# Mutating a nanobody against a Tsukamurella VOC family protein

The target was a VOC family protein from Tsukamurella.

Target sequence: MAPPRFRQLVIDAADARRSAEFYRALLGLEYLPGDEPRDGAEDPGFIVLLGTDGRRLLGFQTVPAFARSTWPSMDVPQQLHLDFAARDDAELAEHHRRVLELGGTLVEDRLDDPEDPLRVYADLDGHPFCIFVAEQ

Starting nanobody, numbered sequentially along the chain: EVQLVESGGGLVQAGGSLRLFCAASGFTLSNSYVAWLRQAPGKRREWVALILPGGSTEYADSVKDRFTISRDNAKNTVSLQMNSLKPEDTAIYFCAREDEYFSVLWGQGTQVTVSS

The two are predicted to dock like this:
Amino acid sequence: MAPPRFRQLVIDAADARRSAEFYRALLGLEYLPGDEPRDGAEDPGFIVLLGTDGRRLLGFQTVPAFARSTWPSMDVPQQLHLDFAARDDAELAEHHRRVLELGGTLVEDRLDDPEDPLRVYADLDGHPFCIFVAEQ
Amino acid sequence: EVQLVESGGGLVQAGGSLRLFCAASGFTLSNSYVAWLRQAPGKRREWVALILPGGSTEYADSVKDRFTISRDNAKNTVSLQMNSLKPEDTAIYFCAREDEYFSVLWGQGTQVTVSS
């Protein structure tokens, strides 16, 4: 019996297009053919980005009334989060500026932590994600 | 080596027709998700037509009723029949195929130019 095939991770969003554009711009990704932005037409409720290897990576599902994460508070805990790596400090700094420019917010800055230097952000829907320097 | 290769592009007067072909080598297109997209100079790439594994088709509103996507399993091709062409249809046309592991392979593109 063959196992189920991985297809994509799905992220809830108040507006799938808006969330997909945030991650597309931040990560330099492409849309699944057929999910590209539409002039004047209503967007679908589910939109997919491809990874740099050309495989489905992230899906975005419009959910009108989901509860935003309150992380680091446990009132509405995160269930999952994404980690992104920068190659060096200069790239990390550029990603910080880019996240803020795209409308993300800084939630926790641990860059001065000698053991585990990183920053935690929230995306447009409050989902936490981390960016840190990782060796190649 | 696996490839998709588009062909059938060219220069045509407005109101004319062209037929584009997307040919696969190294794999078969039967039961594949296949899309046609296009990109005009200075514009973002936009979706044109899809054919799903089961044979269902979908079209962008801008080409509906003028373009027809079809599959020819015997020739291992997918084609795009483009009728009633307009200058705004001028673009590089690409085919893309999603495999059973959800990986997308792109062709190199074929130029379509519609003169007024």

All structures and binding effects described here were predicted by computation, and none was measured.

## Design 1: Y101->Q + S103->T

Y101->Q + S103->T, in the nanobody's CDR3, improved predicted binding over the starting sequence. Q101 kept the backbone hydrogen bond that Y101 had made to target R55, an interaction that needed no aromatic ring. S103 had only grazed target D53, G54 and R55, whereas T103 packed against G54 and R55. Threonine's extra methyl group may have tightened the fit, although neither mutation was tested alone. This design became the reference.

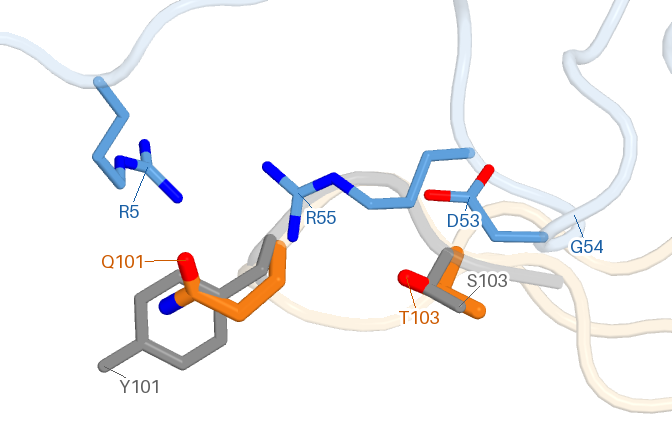
Y101->Q + S103->T, with old side chains in gray, new ones in orange, and target R5, D53, G54 and R55 in blue. These views use one predicted model apiece and draw its polar contacts as dashes; the text follows the consensus of the predictions, so the two can differ.

## Design 2: Y33->F + F102->M

Y33->F + F102->M caused a large predicted loss. In the reference, CDR1 residue Y33 rested on target P33 and hydrogen-bonded to its backbone. F102, in CDR3, lay against target R5, F6, R7 and R56 and shared a main-chain hydrogen bond with R56. The mutant could not be placed reliably on the target. Removing the Y33 hydroxyl, exchanging the F102 ring for a flexible chain, or both could have been responsible.

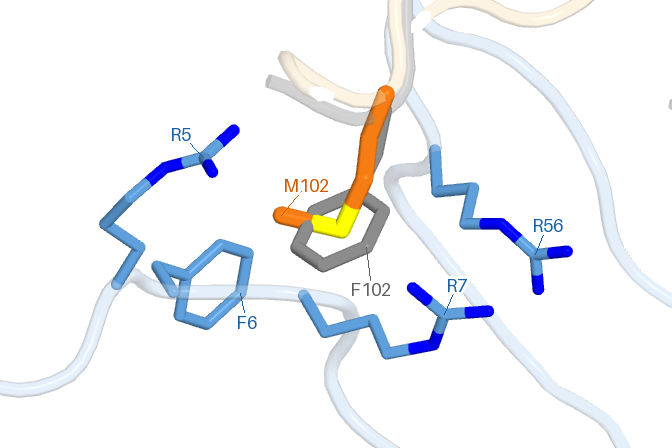
F102->M beside target R5, F6, R7 and R56.

## Design 3: Q101->Y + F102->D

Predicted affinity decreased with Q101->Y + F102->D. The first mutation restored the original tyrosine, whose backbone had bonded to target R55 just as glutamine's did. The second put a short carboxylate where the phenyl ring had packed among target arginines. No dependable binding geometry emerged, suggesting that an opposite charge was a poor substitute for that packing, though the reversion may also have contributed.

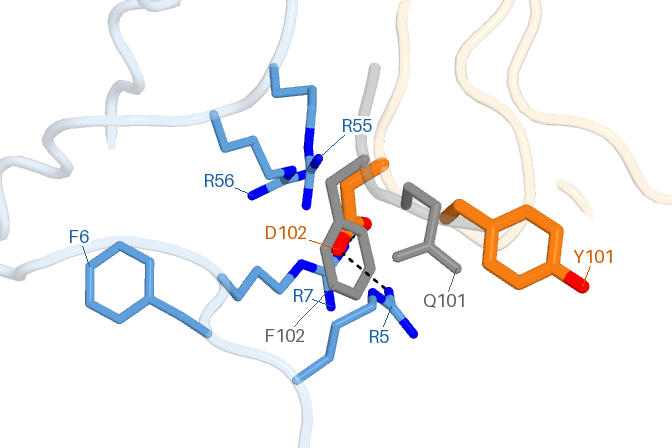
Q101->Y + F102->D with target R5, F6, R7, R55 and R56.

## Design 4: F102->E + T103->D

With F102->E + T103->D, the modelled interaction got much weaker. Adjacent acids replaced both the ring that had met target R5, F6, R7 and R56 and the threonine that had leaned on target G54 and R55. The resulting complex was too uncertain to interpret. Carboxylates are costly to strip of water, which may have made them unsuitable for these close-packed positions despite the nearby positive charges.

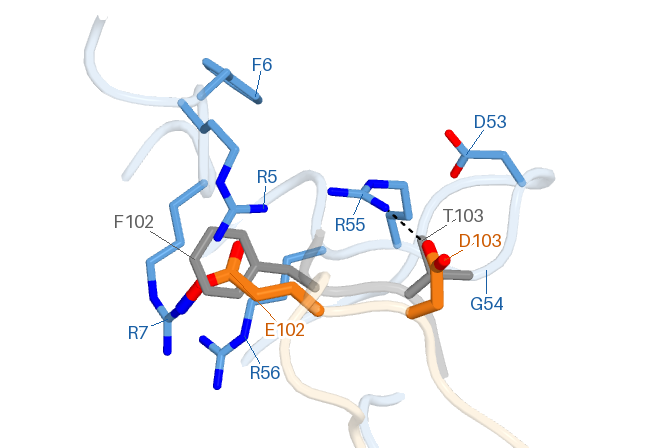
F102->E + T103->D near target R5 to R7 and D53 to R56.

## Design 5: L50->R

The CDR2 mutation L50->R was predicted to strengthen binding. The nanobody's leucine had scarcely reached target P33 and G34. The longer arginine hydrogen-bonded to the P33 backbone, packed against G34 and formed a salt bridge with target D35. Elsewhere, nanobody Y33 gained contact with target L32, and framework R44 no longer sat near the like charge of target R24.

These benefits apparently outweighed bringing R50 close to the positively charged target R38. The new reference carried Q101, T103 and R50.

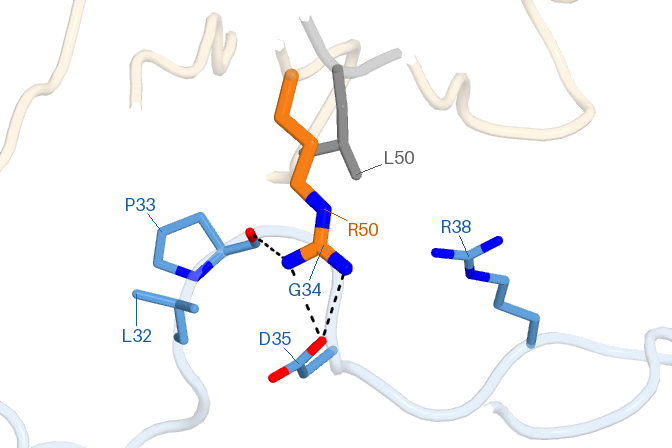
L50->R with target L32, P33, G34, D35 and R38.

## Design 6: R50->D + Y59->N

R50->D + Y59->N reduced predicted binding. Aspartate kept none of arginine's contacts with target P33, G34 and D35, probably because it was too short and shared the charge of D35. Nanobody Y33 also lost target L32, and R44 again approached target R24. CDR2 position 59 had no stable target contact with either side chain, but an indirect effect there could not be excluded.

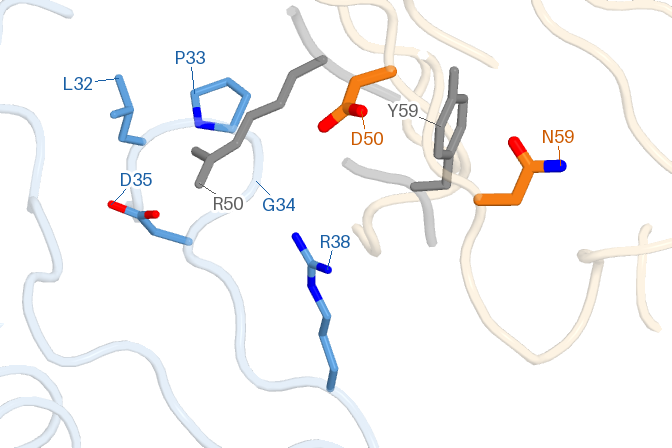
R50->D + Y59->N shown with target L32 to D35 and R38.

## Design 7: E58->V + F102->Q

Predicted affinity decreased sharply for E58->V + F102->Q. In CDR2, E58 had formed a salt bridge with target R38, which valine could not supply. In CDR3, a polar amide replaced the ring lying against target R5, F6, R7 and R56. The design had no trustworthy bound arrangement, and the effects of the two mutations could not be separated.

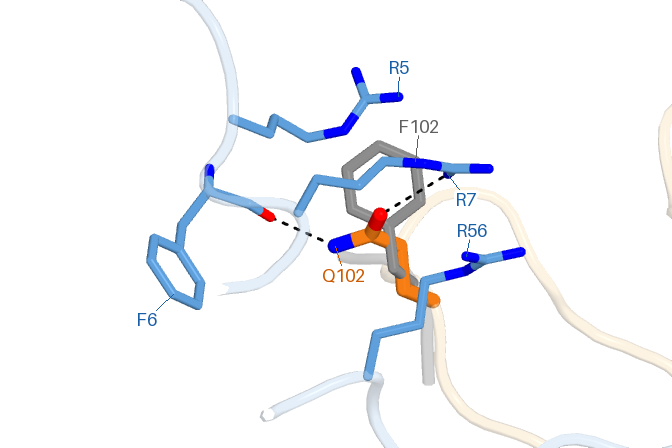
F102->Q alongside target R5, F6, R7 and R56.

## Design 8: A35->N + G55->D

A35->N + G55->D produced a predicted gain. In CDR1, A35 had only brushed target P33, while the larger asparagine packed against it. Nanobody position 55, in CDR2, made no lasting target contact before or after.

The surrounding contacts shifted as well. Nanobody A96 gained packing on target P33, E98 took over from Y33 against target L32, and both Y33 and R50 lost their hydrogen bonds to the P33 backbone. A closer fit around the proline may have compensated, although the gain could not be assigned to N35 alone. Both mutations joined the reference.

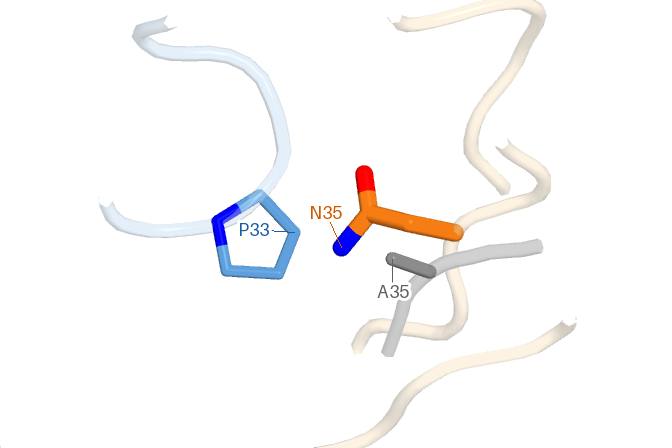
A35->N next to target P33.

## Design 9: R50->K + E98->T

R50->K + E98->T was predicted to weaken binding greatly. In the reference, CDR3 residue E98 packed against target L32 and R56 and formed a salt bridge with R56, while R50 sat near target R38. Lysine preserved the charge at position 50, but threonine had neither glutamate's charge nor its reach. Loss of the salt bridge was a plausible cause, though the mutant's placement was too uncertain to show it.

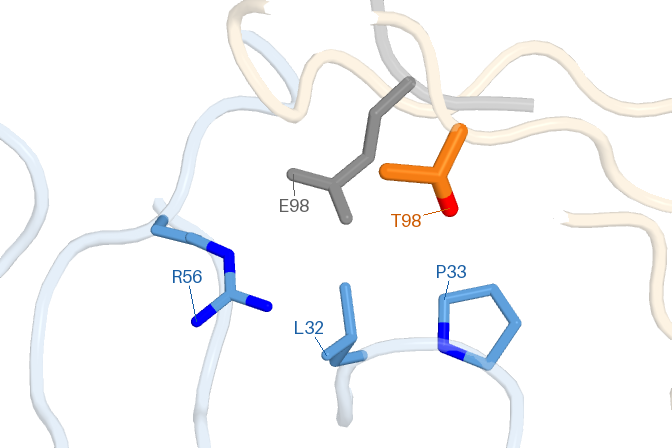
E98->T with target L32, P33 and R56.

## Design 10: Q101->K + F102->L

A large predicted loss followed Q101->K + F102->L. K101 retained the backbone hydrogen bond to target R55, but L102 packed only against target R7, giving up R5, F6 and R56 along with the main-chain bond. Nanobody E98 lost target L32 and T103 lost target G54, while R44 gained a salt bridge with target E21. Leucine may have lacked the broad, flat face this site favored, and lysine added positive charge near several target arginines.

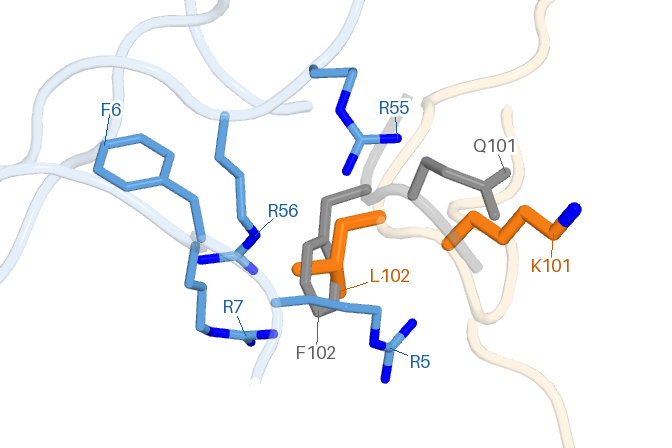
Q101->K + F102->L beside target R5, F6, R7, R55 and R56.

## Design 11: R50->G + E98->D

R50->G + E98->D made the modelled interaction much weaker. G50 had no consistent target contact, and D98 kept the salt bridge to target R56 without packing against L32 or R56. Along CDR3, E100 and Q101 lost their backbone hydrogen bonds to target R5 and R55, and F102 lost target F6. New contacts from nanobody R44, W47 and E100 to target E21, E36 and R7, respectively, apparently did not make up for the loosened loop.

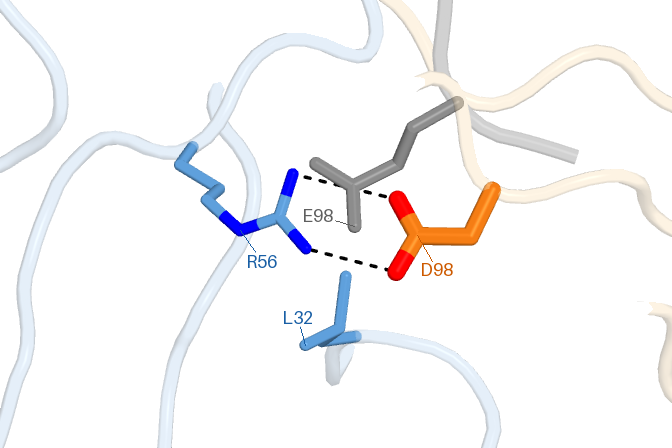
E98->D near target L32 and R56.

## Design 12: N35->R + F102->E

Predicted binding was greatly reduced by N35->R + F102->E. Arginine introduced bulk and charge where N35 had fitted against target P33, and glutamate replaced the ring that had contacted target R5, F6, R7 and R56. Crowding at one site and lost packing at the other were both possible, but there was no reliable complex in which to check either.

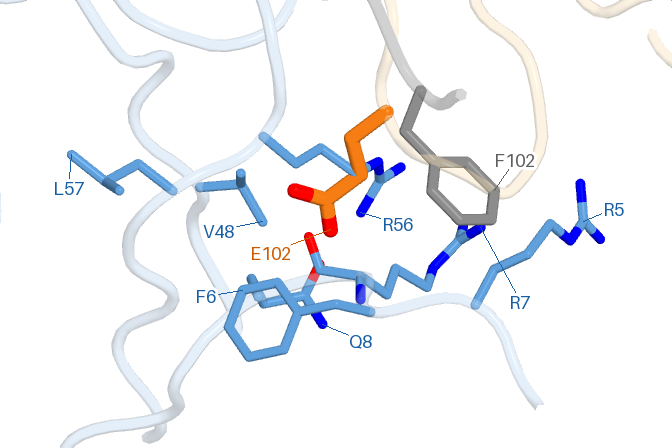
F102->E overlaid on the reference pose, with target R5 to Q8, V48, R56 and L57.

## Design 13: E98->D

On its own, E98->D decreased predicted affinity. Aspartate, shorter by one methylene group, still formed the salt bridge to target R56 but no longer packed against L32 or R56. Nanobody E100 lost its backbone bond to target R5, and F102 lost both target F6 and its main-chain bond to R56. Length therefore seemed to matter even with the charge preserved. The loss was smaller than in design 11, implying that R50->G had added to the cost there.

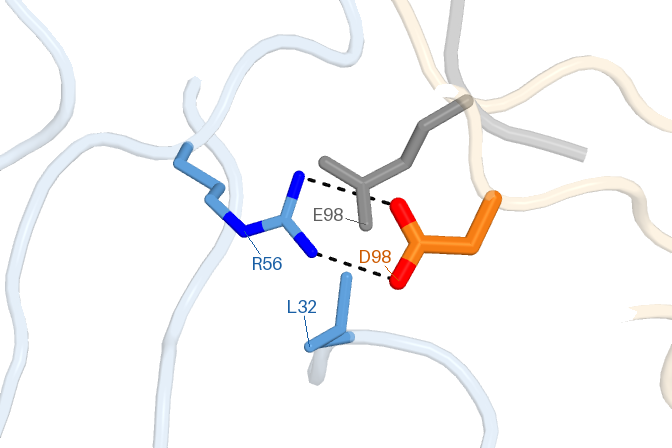
The single mutation E98->D with target L32 and R56.

## Design 14: F102->Y

F102->Y was predicted to weaken binding. Tyrosine preserved the packing against target R5, F6, R7 and R56 and the main-chain bond to R56, so its own contacts did not explain the result. Nearby, however, nanobody E98 lost target L32 and T103 lost target G54. Accommodating the added hydroxyl may have nudged the rest of CDR3 away.

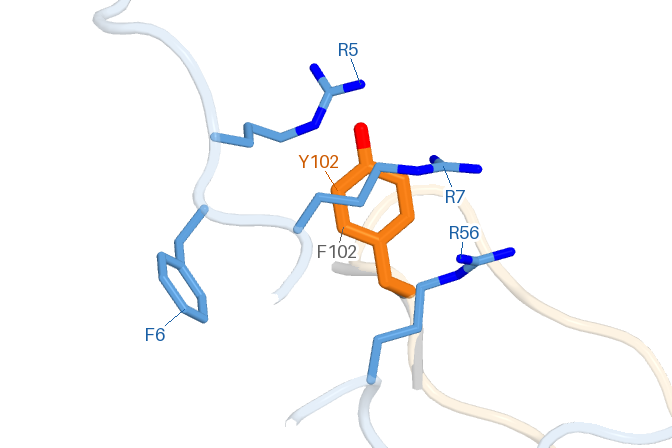
F102->Y among target R5, F6, R7 and R56.

## Design 15: R50->Y + F102->V

R50->Y + F102->V gave a large predicted loss. Tyrosine removed the positive charge near target R38, while the small, branched valine was probably unable to span target R5, F6, R7 and R56 as phenylalanine had. No convincing binding mode was found. As with leucine, hydrophobicity alone appeared insufficient at position 102, though both had been tested alongside another mutation.

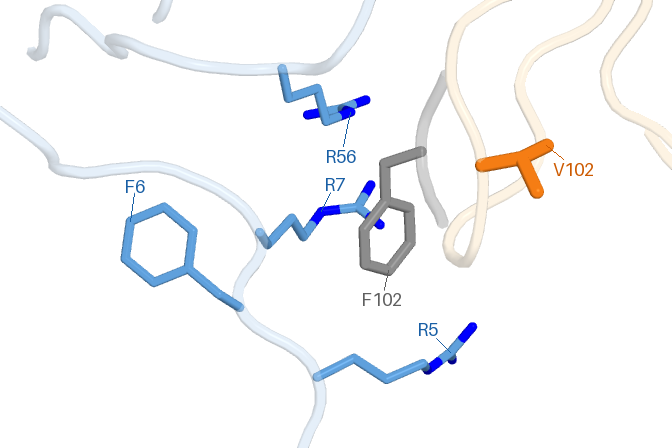
F102->V superimposed on the reference pose, with target R5, F6, R7 and R56.

## Design 16: R50->Y

The modelled interaction got weaker with R50->Y alone. Tyrosine relieved the like-charge pairing with target R38 but found no stable contact of its own. Nanobody Q101 lost its backbone bond to target R55, while R44 gained a salt bridge to target E21. Local contacts did not explain the preference for arginine, though attraction to target D35, seen in design 5, may have contributed. The steeper loss in design 15 pointed to an additional cost from F102->V.

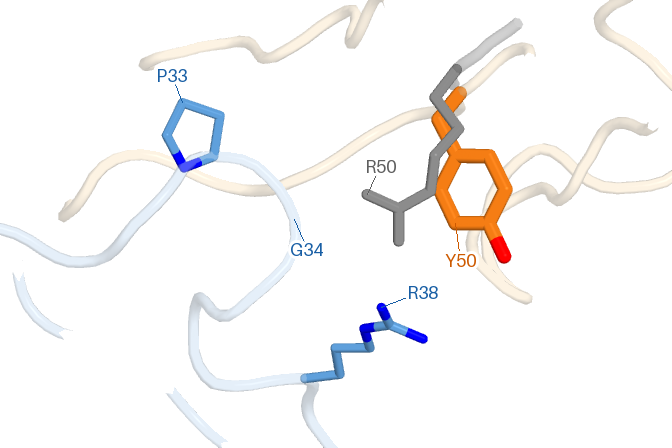
R50->Y with target P33, G34 and R38.

## Design 17: N35->A + F102->D

N35->A + F102->D sharply reduced predicted binding. The reversion shortened a side chain that had rested on target P33, and aspartate removed the aromatic surface facing target R5, F6, R7 and R56. The bound orientation was unresolved, but the design plausibly gave up packing at both patches at once. The reference remained unchanged.

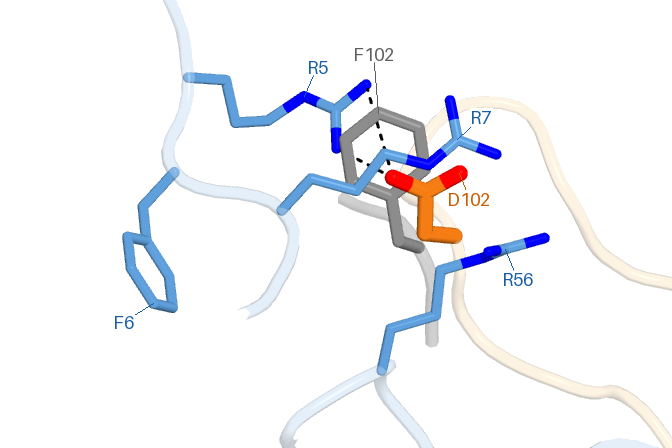
F102->D beside target R5, F6, R7 and R56.

## A35->N + L50->R + G55->D + Y101->Q + S103->T

Design 8 was the best overall, with a large predicted gain over the starting nanobody and an interface modelled with moderate confidence.

Final sequence: EVQLVESGGGLVQAGGSLRLFCAASGFTLSNSYVNWLRQAPGKRREWVARILPGDSTEYADSVKDRFTISRDNAKNTVSLQMNSLKPEDTAIYFCAREDEQFTVLWGQGTQVTVSS

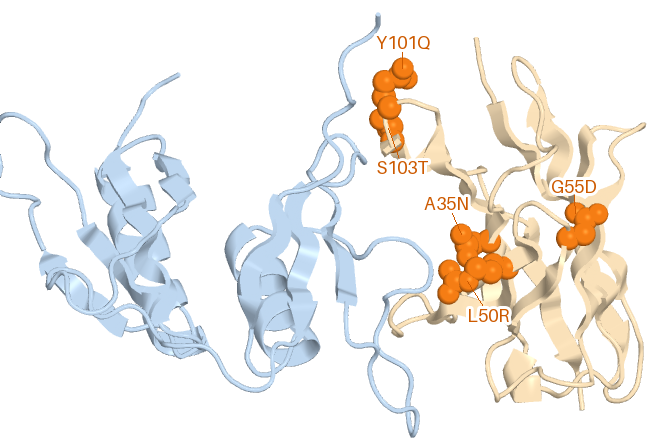
The whole final complex, with the target in pale blue, the nanobody in pale orange and the mutated side chains as orange spheres.

## What the predictions favored

The predictions favored a CDR3 held by backbone hydrogen bonds from E100, Q101, F102 and V104 to target R5, R55, R56 and G54, respectively. Phenylalanine suited position 102, where every design with a replacement fared worse, even tyrosine. Position 98 favored glutamate, long enough to pack against target L32 and R56 while forming a salt bridge with R56. Q101 and T103 were favored as a pair.

Target P33 formed a second anchor, surrounded by nanobody N35 and the nonpolar L37, A96, V104 and W106, with W47 against neighboring target G34 and R38. The gain with N35 was seen only together with D55. Arginine was the preferred residue at nanobody position 50, despite its proximity to target R38.

The predictions argued against shortening E98, replacing R50, or trading the F102 ring for an aliphatic, polar or acidic side chain. Even beside several target arginines, they favored keeping close packing over adding negative charge.